The binder covered a mostly helical surface of the ribonuclease VapC from Halobacteria, where aromatic and aliphatic side chains lay among charged and polar ones. The binder was a nanobody, and residues are numbered sequentially along each chain rather than by an antibody scheme. All structures and all changes in binding came from computation, and none was checked by experiment.

Target sequence: MKLLDTTFLIHYWAGREAVADYLEQHDESEFVTTTLNIKEIAVGRVMQERLNPHEIRSIFGWTTTIPFRSEHAFAAGELEAELRRNTDLNRDKINSLAGDLLIGAVARVEGATIVTRNTDDFRLLDGVAVDTY

Starting nanobody: QVQLQESGGGLVQAGGSLRLSCTTSGFTSNTGQMSWFRQAPGEEREFVGAINLLGGRTYYADSVKGRFTISRDNAKNTFYLQMNSLKTEDTAVYYCAALRVDLPTYGLSFYWGQGTQVTVSS

Backbone model:
């Protein structure tokens, strides 16, 4: 199971060959996204005054979209607490990880590998498998 | 400017086949996605299927898998929805939609056709 981050999806629609190569190399894999990825796309569409839920559903139709559930929230709390106990990380860094932390919690609970260009930030999250493209 | 026009809708008997067309103009890149949607009276518009313009990967809603096929003809700037083994629940207005990505901003733009009616009689 591969959890695709929002940048991966944008690169896919933009026609980036690295994404096409990744998808071909992992064609047996289940590809998933989350409702948090929908939120990230929705922000941009709202700022353009062009939000349409039907359009957003269409761009996620090729993947399974995992809703953010209470078990993901508990895992996110564990991950954030672990970051706060790390004396090498300051509060600004931890705050910058807020979105990644929620996506990482989904990945950890679902046993998914996150596919991202932002490997350094996701690798701070204990028990989260990370891949790049 | 991107413009989309659906055609090929009509009346067909259950178990029959119909081919919808979506002709595009102003579509100047091999990036983005072409999608088909449908909307029955009193229902929300639902996703039917899509083709990504990079590599031609297709995907479908579960309700139409194995019965519907999306293809394209680049020479005619046309996308197709081949609908086989039609059922009365497939009765709807069918829309094509185009997703484009603006480079270098990576902004998303959607364009919609006007729709074509498909009616499946028992």
């Amino acid at each position: 199971m591969k959890l695709l981050d929002t940048t991966f999806l944008i690169h896919y629609w933009a026609g980036r060959e690295a994404v096409a190569d990744y998808l071909e190399q992992h064609d047996e894999s289940e590809f998933v996204t989350t409702t948090l990825n929908i939120k990230e796309i929705a922000v941009g569409r709202v700022m353009q005054e062009r939000l349409n839920p039907h359009e957003i559903r269409s761009i996620f139709g090729w993947t399974t979209t995992i809703p953010f559930r209470s078990e993901h929230a508990f895992a996110a709390g564990e991950l954030e607490a672990e970051l706060r106990r790390n004396t090498d990380l300051n509060r600004d860094k931890i705050n910058s990880l807020a979105g990644d932390l929620l996506i990482g919690a989904v990945a950890r609970v679902e046993g998914a590998t996150i596919v991202t260009r932002n490997t350094d930030d996701f690798r701070l999250l204990d028990g989260v498998a990370v891949d790049t493209y | 400017q991107v413009q989309l026009q659906e055609s090929g809708g009509g009346l067909v008997q259950a178990g029959g086949s119909l081919r919808l067309s979506c002709t595009t103009s102003g579509f100047t890149s091999n990036t983005g996605q072409m999608s088909w949607f449908r909307q029955a009276p009193g229902e929300e518009r639902e996703f039917v299927g899509a083709i990504n313009l990079l590599g031609g990967r297709t995907y479908y809603a579960d309700s139409v898998k194995g019965r519907f096929t999306i293809s394209r003809d680049n020479a005619k700037n046309t996308f197709y929805l081949q609908m086989n083994s039609l059922k009365t629940e497939d009765t709807a207005v069918y829309y094509c939609a185009a997703l484009r990505v603006d480079l270098p901003t990576y902004g998303l733009s959607f364009y919609w056709g006007q729709g074509t009616q498909v009616t499946v009689s028992s």

At the outset, the binder's CDR1 and CDR3 met around target W13 and A14, CDR2 reached target Y12 and W62, and framework residues lay against the helix bearing target H54, E55 and S58. Each candidate was made from the template, meaning the best design up to that point.

The first candidate combined L103I and F110Y in CDR3. Binder L103 had only grazed target A14, while F110 had rested against target E55 and I59. Predicted affinity decreased sharply, and the complex could not be modelled reliably. The added hydroxyl may have been hard to accommodate beside the target helix, although its effect was not separated from that of L103I.

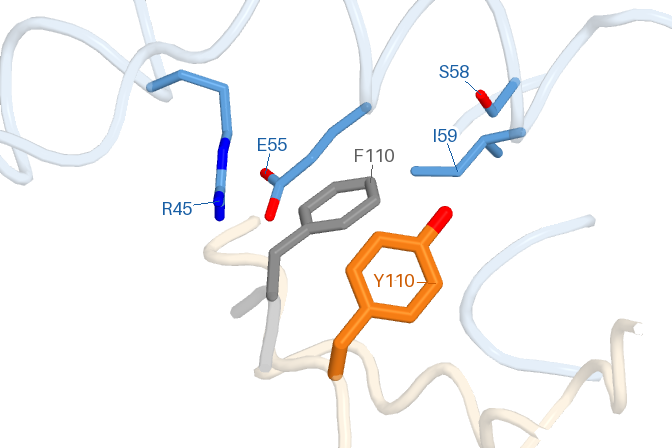
Binder edit F110Y beside target R45, E55, S58 and I59, with the old side chain in gray, the new one in orange and target residues in blue. In every panel, a dashed line is a polar contact in that particular model; the text goes by what most predictions agree on, which may be fewer bonds.

L99Y and L108D replaced two CDR3 leucines that flanked target W13. L99 had also touched target I59, while L108 had touched target I41 and hydrogen-bonded through its backbone to target R45. The calculation strongly disfavored the pair and gave no dependable pose. Aspartate is costly to bury among nonpolar groups, and tyrosine may have been too bulky for the leucine's place.

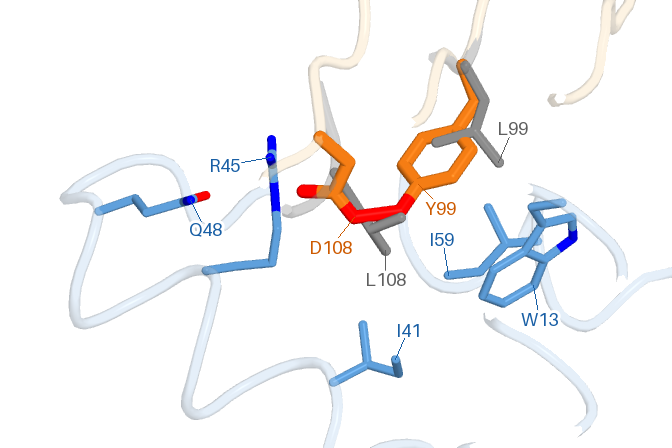
L108D and L99Y laid onto the template's pose, with target W13, I41, R45, Q48 and I59.

The next candidate carried T31I in CDR1 and Y106M in CDR3. T31 had lain against target A14, and Y106 had contacted target I10 and H11 and hydrogen-bonded to target R16. Predicted affinity was essentially unchanged, so the template was kept. I31 made no lasting contact, and M106 retained only target I10. This suggested that the tyrosine's hydrogen bond was dispensable while a nonpolar side chain still covered that isoleucine.

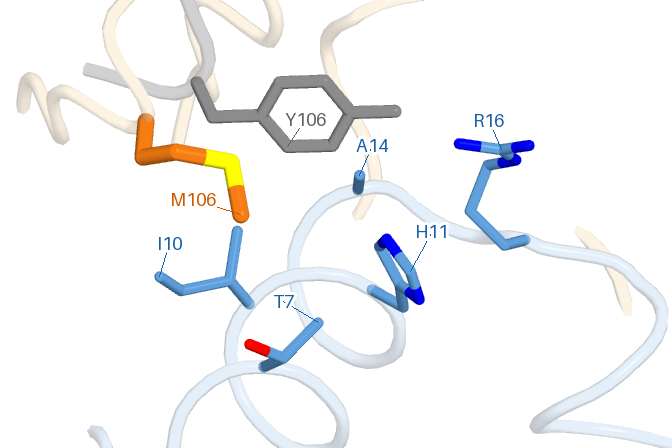
Y106M with target T7, I10, H11, A14 and R16.

G32F added a ring to the CDR1 glycine whose backbone had hydrogen-bonded to that of target W13, and F110R replaced the ring lying on target E55 and I59. Together they were expected to reduce affinity greatly. No trustworthy pose emerged, but a large side chain at binder position 32 could plausibly have held the two backbones apart. Any attraction between the arginine and target E55 was evidently insufficient.

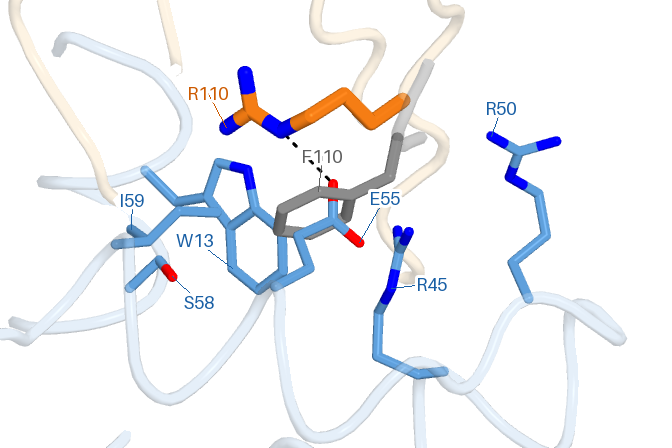
F110R with target W13, R45, R50, E55, S58 and I59.

Y106P and S109T both fell in CDR3, where Y106 had engaged target I10, H11 and R16 and S109 had brushed target R45. Predicted affinity was far lower, and the binder's placement was uncertain. Proline restricts the backbone and lacks an amide hydrogen, so it may have distorted the loop in a way that methionine had not.

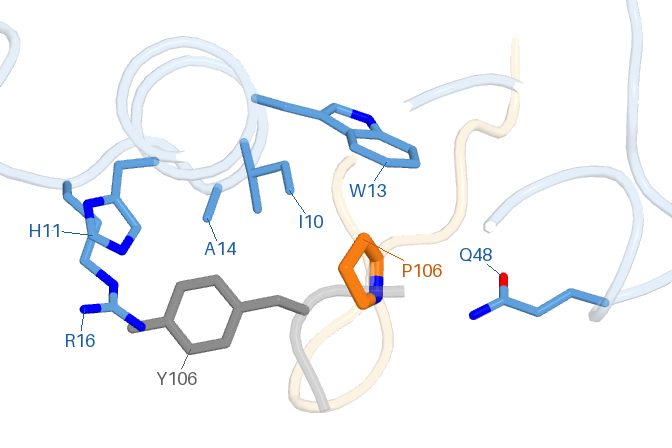
Y106P with target I10, H11, W13, A14, R16 and Q48.

Another candidate joined N52L, at a CDR2 residue that had leaned on target Y12, with F110G, at the contact with target E55 and I59. It was heavily disfavored by the calculation, which settled on no clear binding mode. Glycine removed the ring and probably loosened CDR3, while leucine gave up a polar group near target Y12. Either could have been responsible.

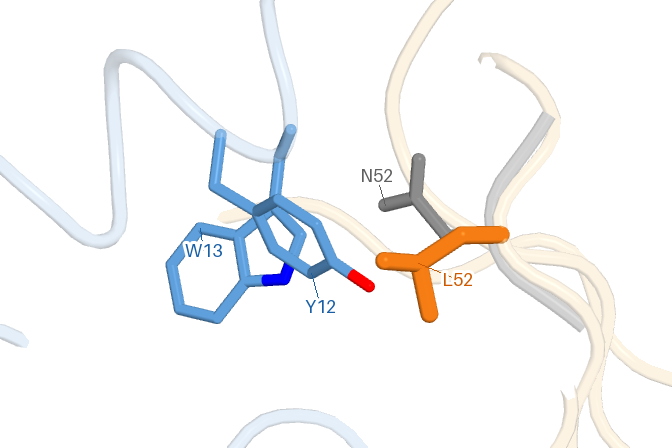
N52L laid onto the template's pose, with target Y12 and W13.

N52K changed the same neighbor of target Y12, and S109Q lengthened the serine that had skimmed target R45. Predicted affinity decreased steeply. Without a credible pose the cause remained open, though a lysine charge may have been poorly solvated against this aromatic patch.

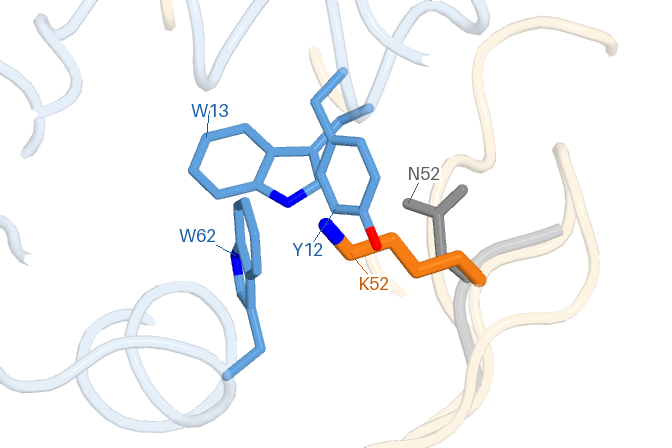
N52K laid onto the template's pose, with target Y12, W13 and W62.

L99R and L108I altered the leucines that had covered target W13, I59 and I41. The pair was expected to reduce affinity by a wide margin, and no new contacts could be assigned. Arginine brought charge into a nonpolar site, which seemed the likelier cause, but the branching of isoleucine close to the backbone could also have mattered.

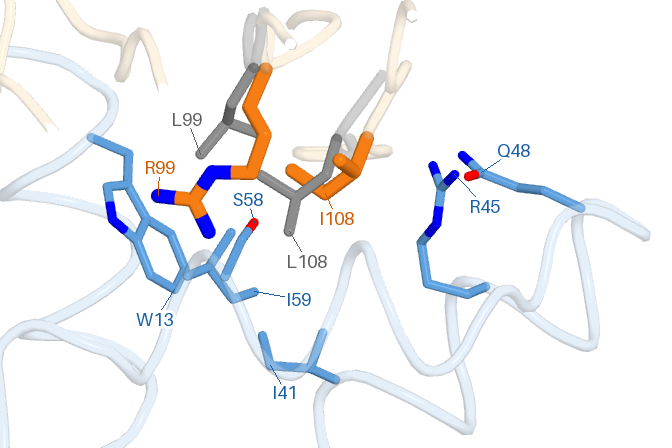
L108I and L99R laid onto the template's pose, with target W13, I41, R45, Q48, S58 and I59.

Q33L in CDR1 came with L53I in CDR2. Q33 had hydrogen-bonded to the backbone of target S58, whereas L53 had made no persistent contact. Predicted affinity was much lower, with no reliable model of the complex. Leucine could not make the glutamine's bond, and isoleucine might have altered the shape of CDR2, but this candidate could not tell those effects apart.

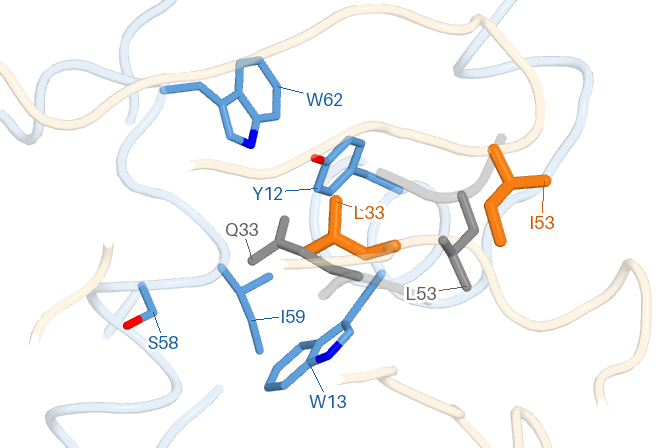
Q33L and L53I with target Y12, W13, S58, I59 and W62.

L108Q and F110W changed the CDR3 side chains that had spanned target W13 and I41 on one side and target E55 and I59 on the other. The calculation disfavored them strongly and left the pose unresolved. Glutamine probably suited the nonpolar patch poorly, and tryptophan may have needed more room than phenylalanine.

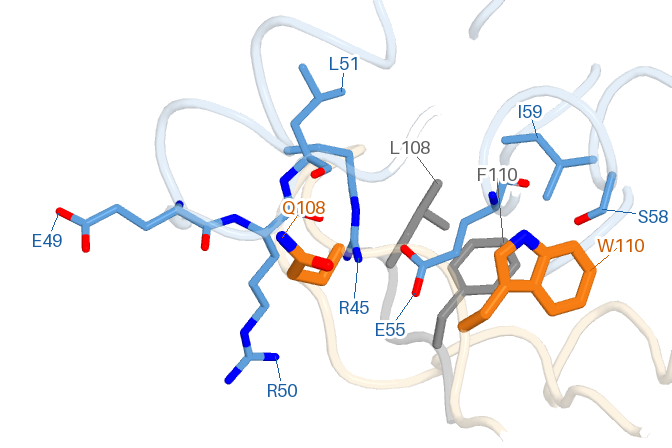
F110W and L108Q laid onto the template's pose, with target R45, E49, R50, L51, E55, S58 and I59.

Y59F removed the hydroxyl from a CDR2 ring that had sat on target G61 and W62, and V101F enlarged a CDR3 residue that had met target W13 and A14. A large decrease in predicted affinity followed, and the binder could not be placed with confidence. Crowding at the valine's site was a reasonable explanation, although loss of the hydroxyl could not be excluded.

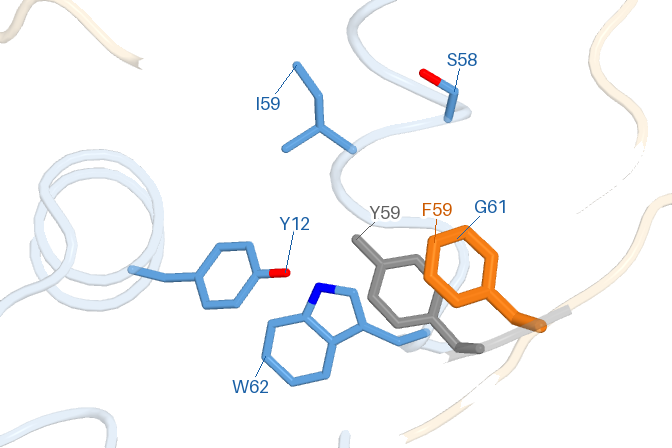
Y59F with target Y12, S58, I59, G61 and W62.

L108V shortened the leucine on target W13 and I41, while F110Y again added a hydroxyl by target E55 and I59. Predicted affinity was far lower, and no convincing complex formed in the model. Valine may have fallen short of the nonpolar surface. Both candidates containing F110Y had now fared badly, which cast suspicion on that edit without isolating it.

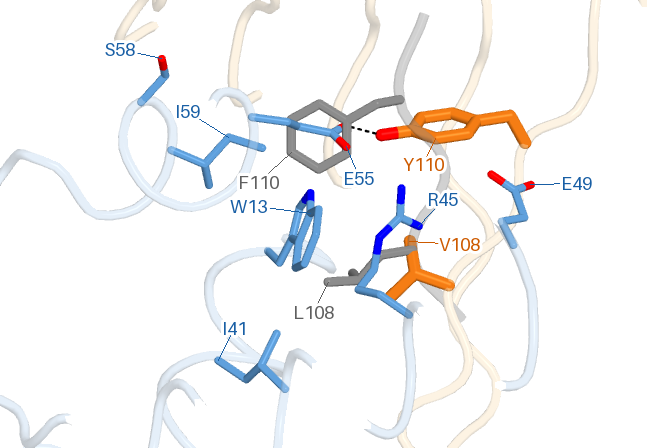
L108V and F110Y with target W13, I41, R45, E49, E55, S58 and I59.

N52H and Y59W enlarged two CDR2 residues, the first of which had touched target Y12 and the second target G61 and W62. Predicted affinity increased, and this candidate became the template. H52 stayed against target Y12 and added a hydrogen bond to its backbone. W59 kept the tyrosine's contacts, reached target S58 and hydrogen-bonded to its backbone. Both rings carry an NH group, so the gain plausibly came from combining packing with a bond to the target's main chain, though neither edit was tested alone. In the framework, binder F37 gained contact with target E55, binder E46 and F47 engaged target H54, and binder W112 lost its hold on target E55.

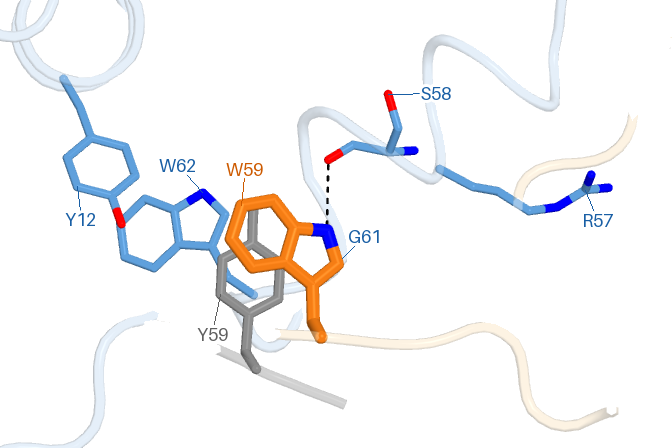
Y59W with target Y12, R57, S58, G61 and W62.

On this template, H52N reverted the histidine bonded to target Y12, and Y106E replaced a tyrosine that now touched target I10 and hydrogen-bonded to target T7. The edits were expected to reduce affinity severely. The binder shifted, leaving N52 only glancing contacts with target Y12 and W62, and E106 a faint one with target Q48. Binder Q33 and R57 found new partners, but G32 lost its backbone bond to target W13 and F37 left target H54 and E55. Asparagine had been compatible with the original pose, so a charge beside target I10 was the more probable cause of the shift.

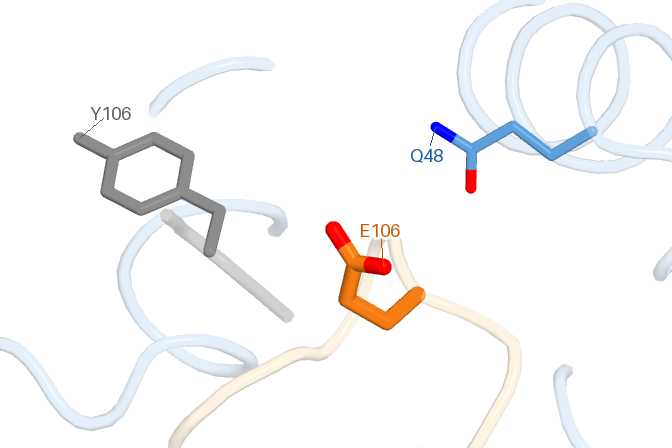
Y106E with target Q48, the template binder laid onto the new pose.

G32E and L99Y both bordered target W13, which G32 had bound backbone to backbone and L99 had touched with its side chain. Predicted affinity decreased greatly, and no pose was dependable. Both edits added bulk around the tryptophan, and obstruction there would also fit the earlier results for G32F, L99Y and L99R.

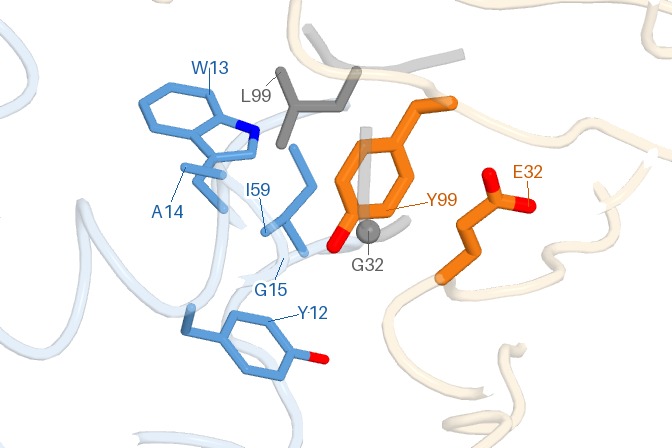
G32E and L99Y with target Y12, W13, A14, G15 and I59.

T31I and Q33L next appeared together in CDR1. In the template, T31 had lightly touched target W13 and A14, and Q33 had hydrogen-bonded to the backbone of target S58. The calculation favored the pair, and both edits were carried into a new template. I31 remained as peripheral as the threonine, while L33 exchanged the hydrogen bond for nonpolar contact with target I59. Elsewhere, binder F47 lost a contact with target R57, and Y106 lost its bond to target T7. Better burial of target I59 was a plausible source of the gain, though the edits were not separated. The earlier loss with Q33L may therefore have reflected L53I or the absence of H52 and W59.

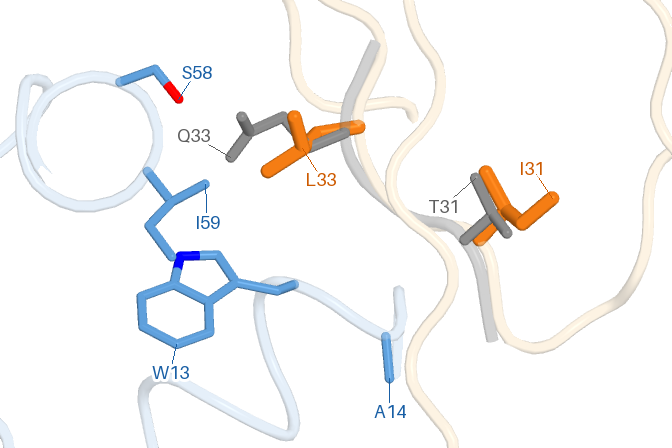
Q33L and T31I with target W13, A14, S58 and I59.

N30G in CDR1 was paired with R57W in CDR2. Binder N30 had just reached target A14, and binder R57 had lain against target W62. Predicted affinity was much lower than the template's. G30 made no stable contact, and W57 met target L23 instead of W62. The backbone bond from G32 to target W13 disappeared, as did the contact of F37 with target E55. Glycine may have made CDR1 too mobile, or the tryptophan may have disturbed how the binder was seated.

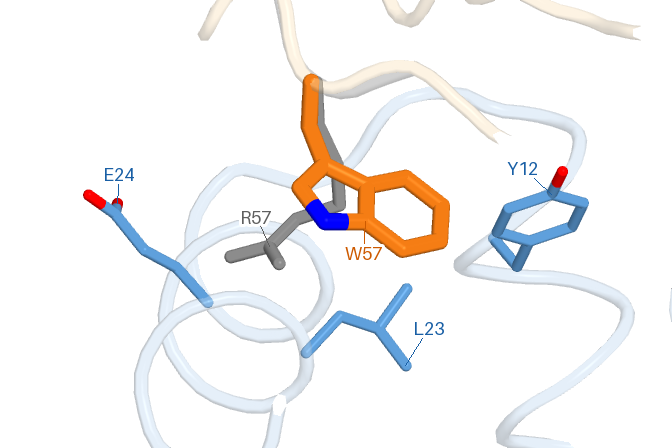
R57W with target Y12, L23 and E24, the template binder laid onto the new pose.

The best design overall carried T31I, Q33L, N52H and Y59W. Its predicted affinity was far higher than that of the starting nanobody, and its interface was modelled with confidence.

Final nanobody: QVQLQESGGGLVQAGGSLRLSCTTSGFTSNIGLMSWFRQAPGEEREFVGAIHLLGGRTWYADSVKGRFTISRDNAKNTFYLQMNSLKTEDTAVYYCAALRVDLPTYGLSFYWGQGTQVTVSS

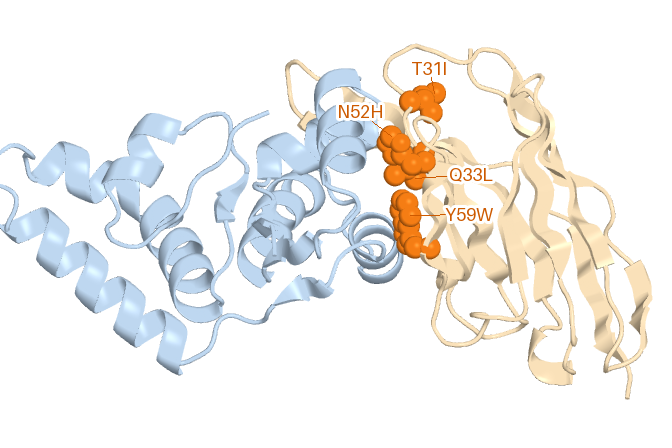
The whole final complex, with the target in pale blue, the binder in pale orange and side chains that differ from the start as orange spheres.

The predictions favored a binder that fitted closely around target W13, with glycine at binder position 32 for the backbone hydrogen bond and the aliphatic L99, V101 and L108 against the tryptophan. They also favored keeping binder F110 by target E55 and binder R57 on target W62, in a pose where framework F37 and F47 lay along the helix bearing target S58. Gains came with rings able to donate hydrogen bonds, H52 and W59, which reached the backbones of target Y12 and S58. On that background, the nonpolar pair I31 and L33 added to them, with L33 covering target I59. Binder position 106 appeared to accept either tyrosine or methionine over target I10.

The calculation disfavored candidates that put charge or extra bulk around target W13, placed proline or glutamate at binder position 106, or introduced glycine into the contacting loops. It also disfavored every candidate that replaced binder L108 or F110, even conservatively. Because all edits came in pairs, these preferences were firmer for the combinations than for any single residue.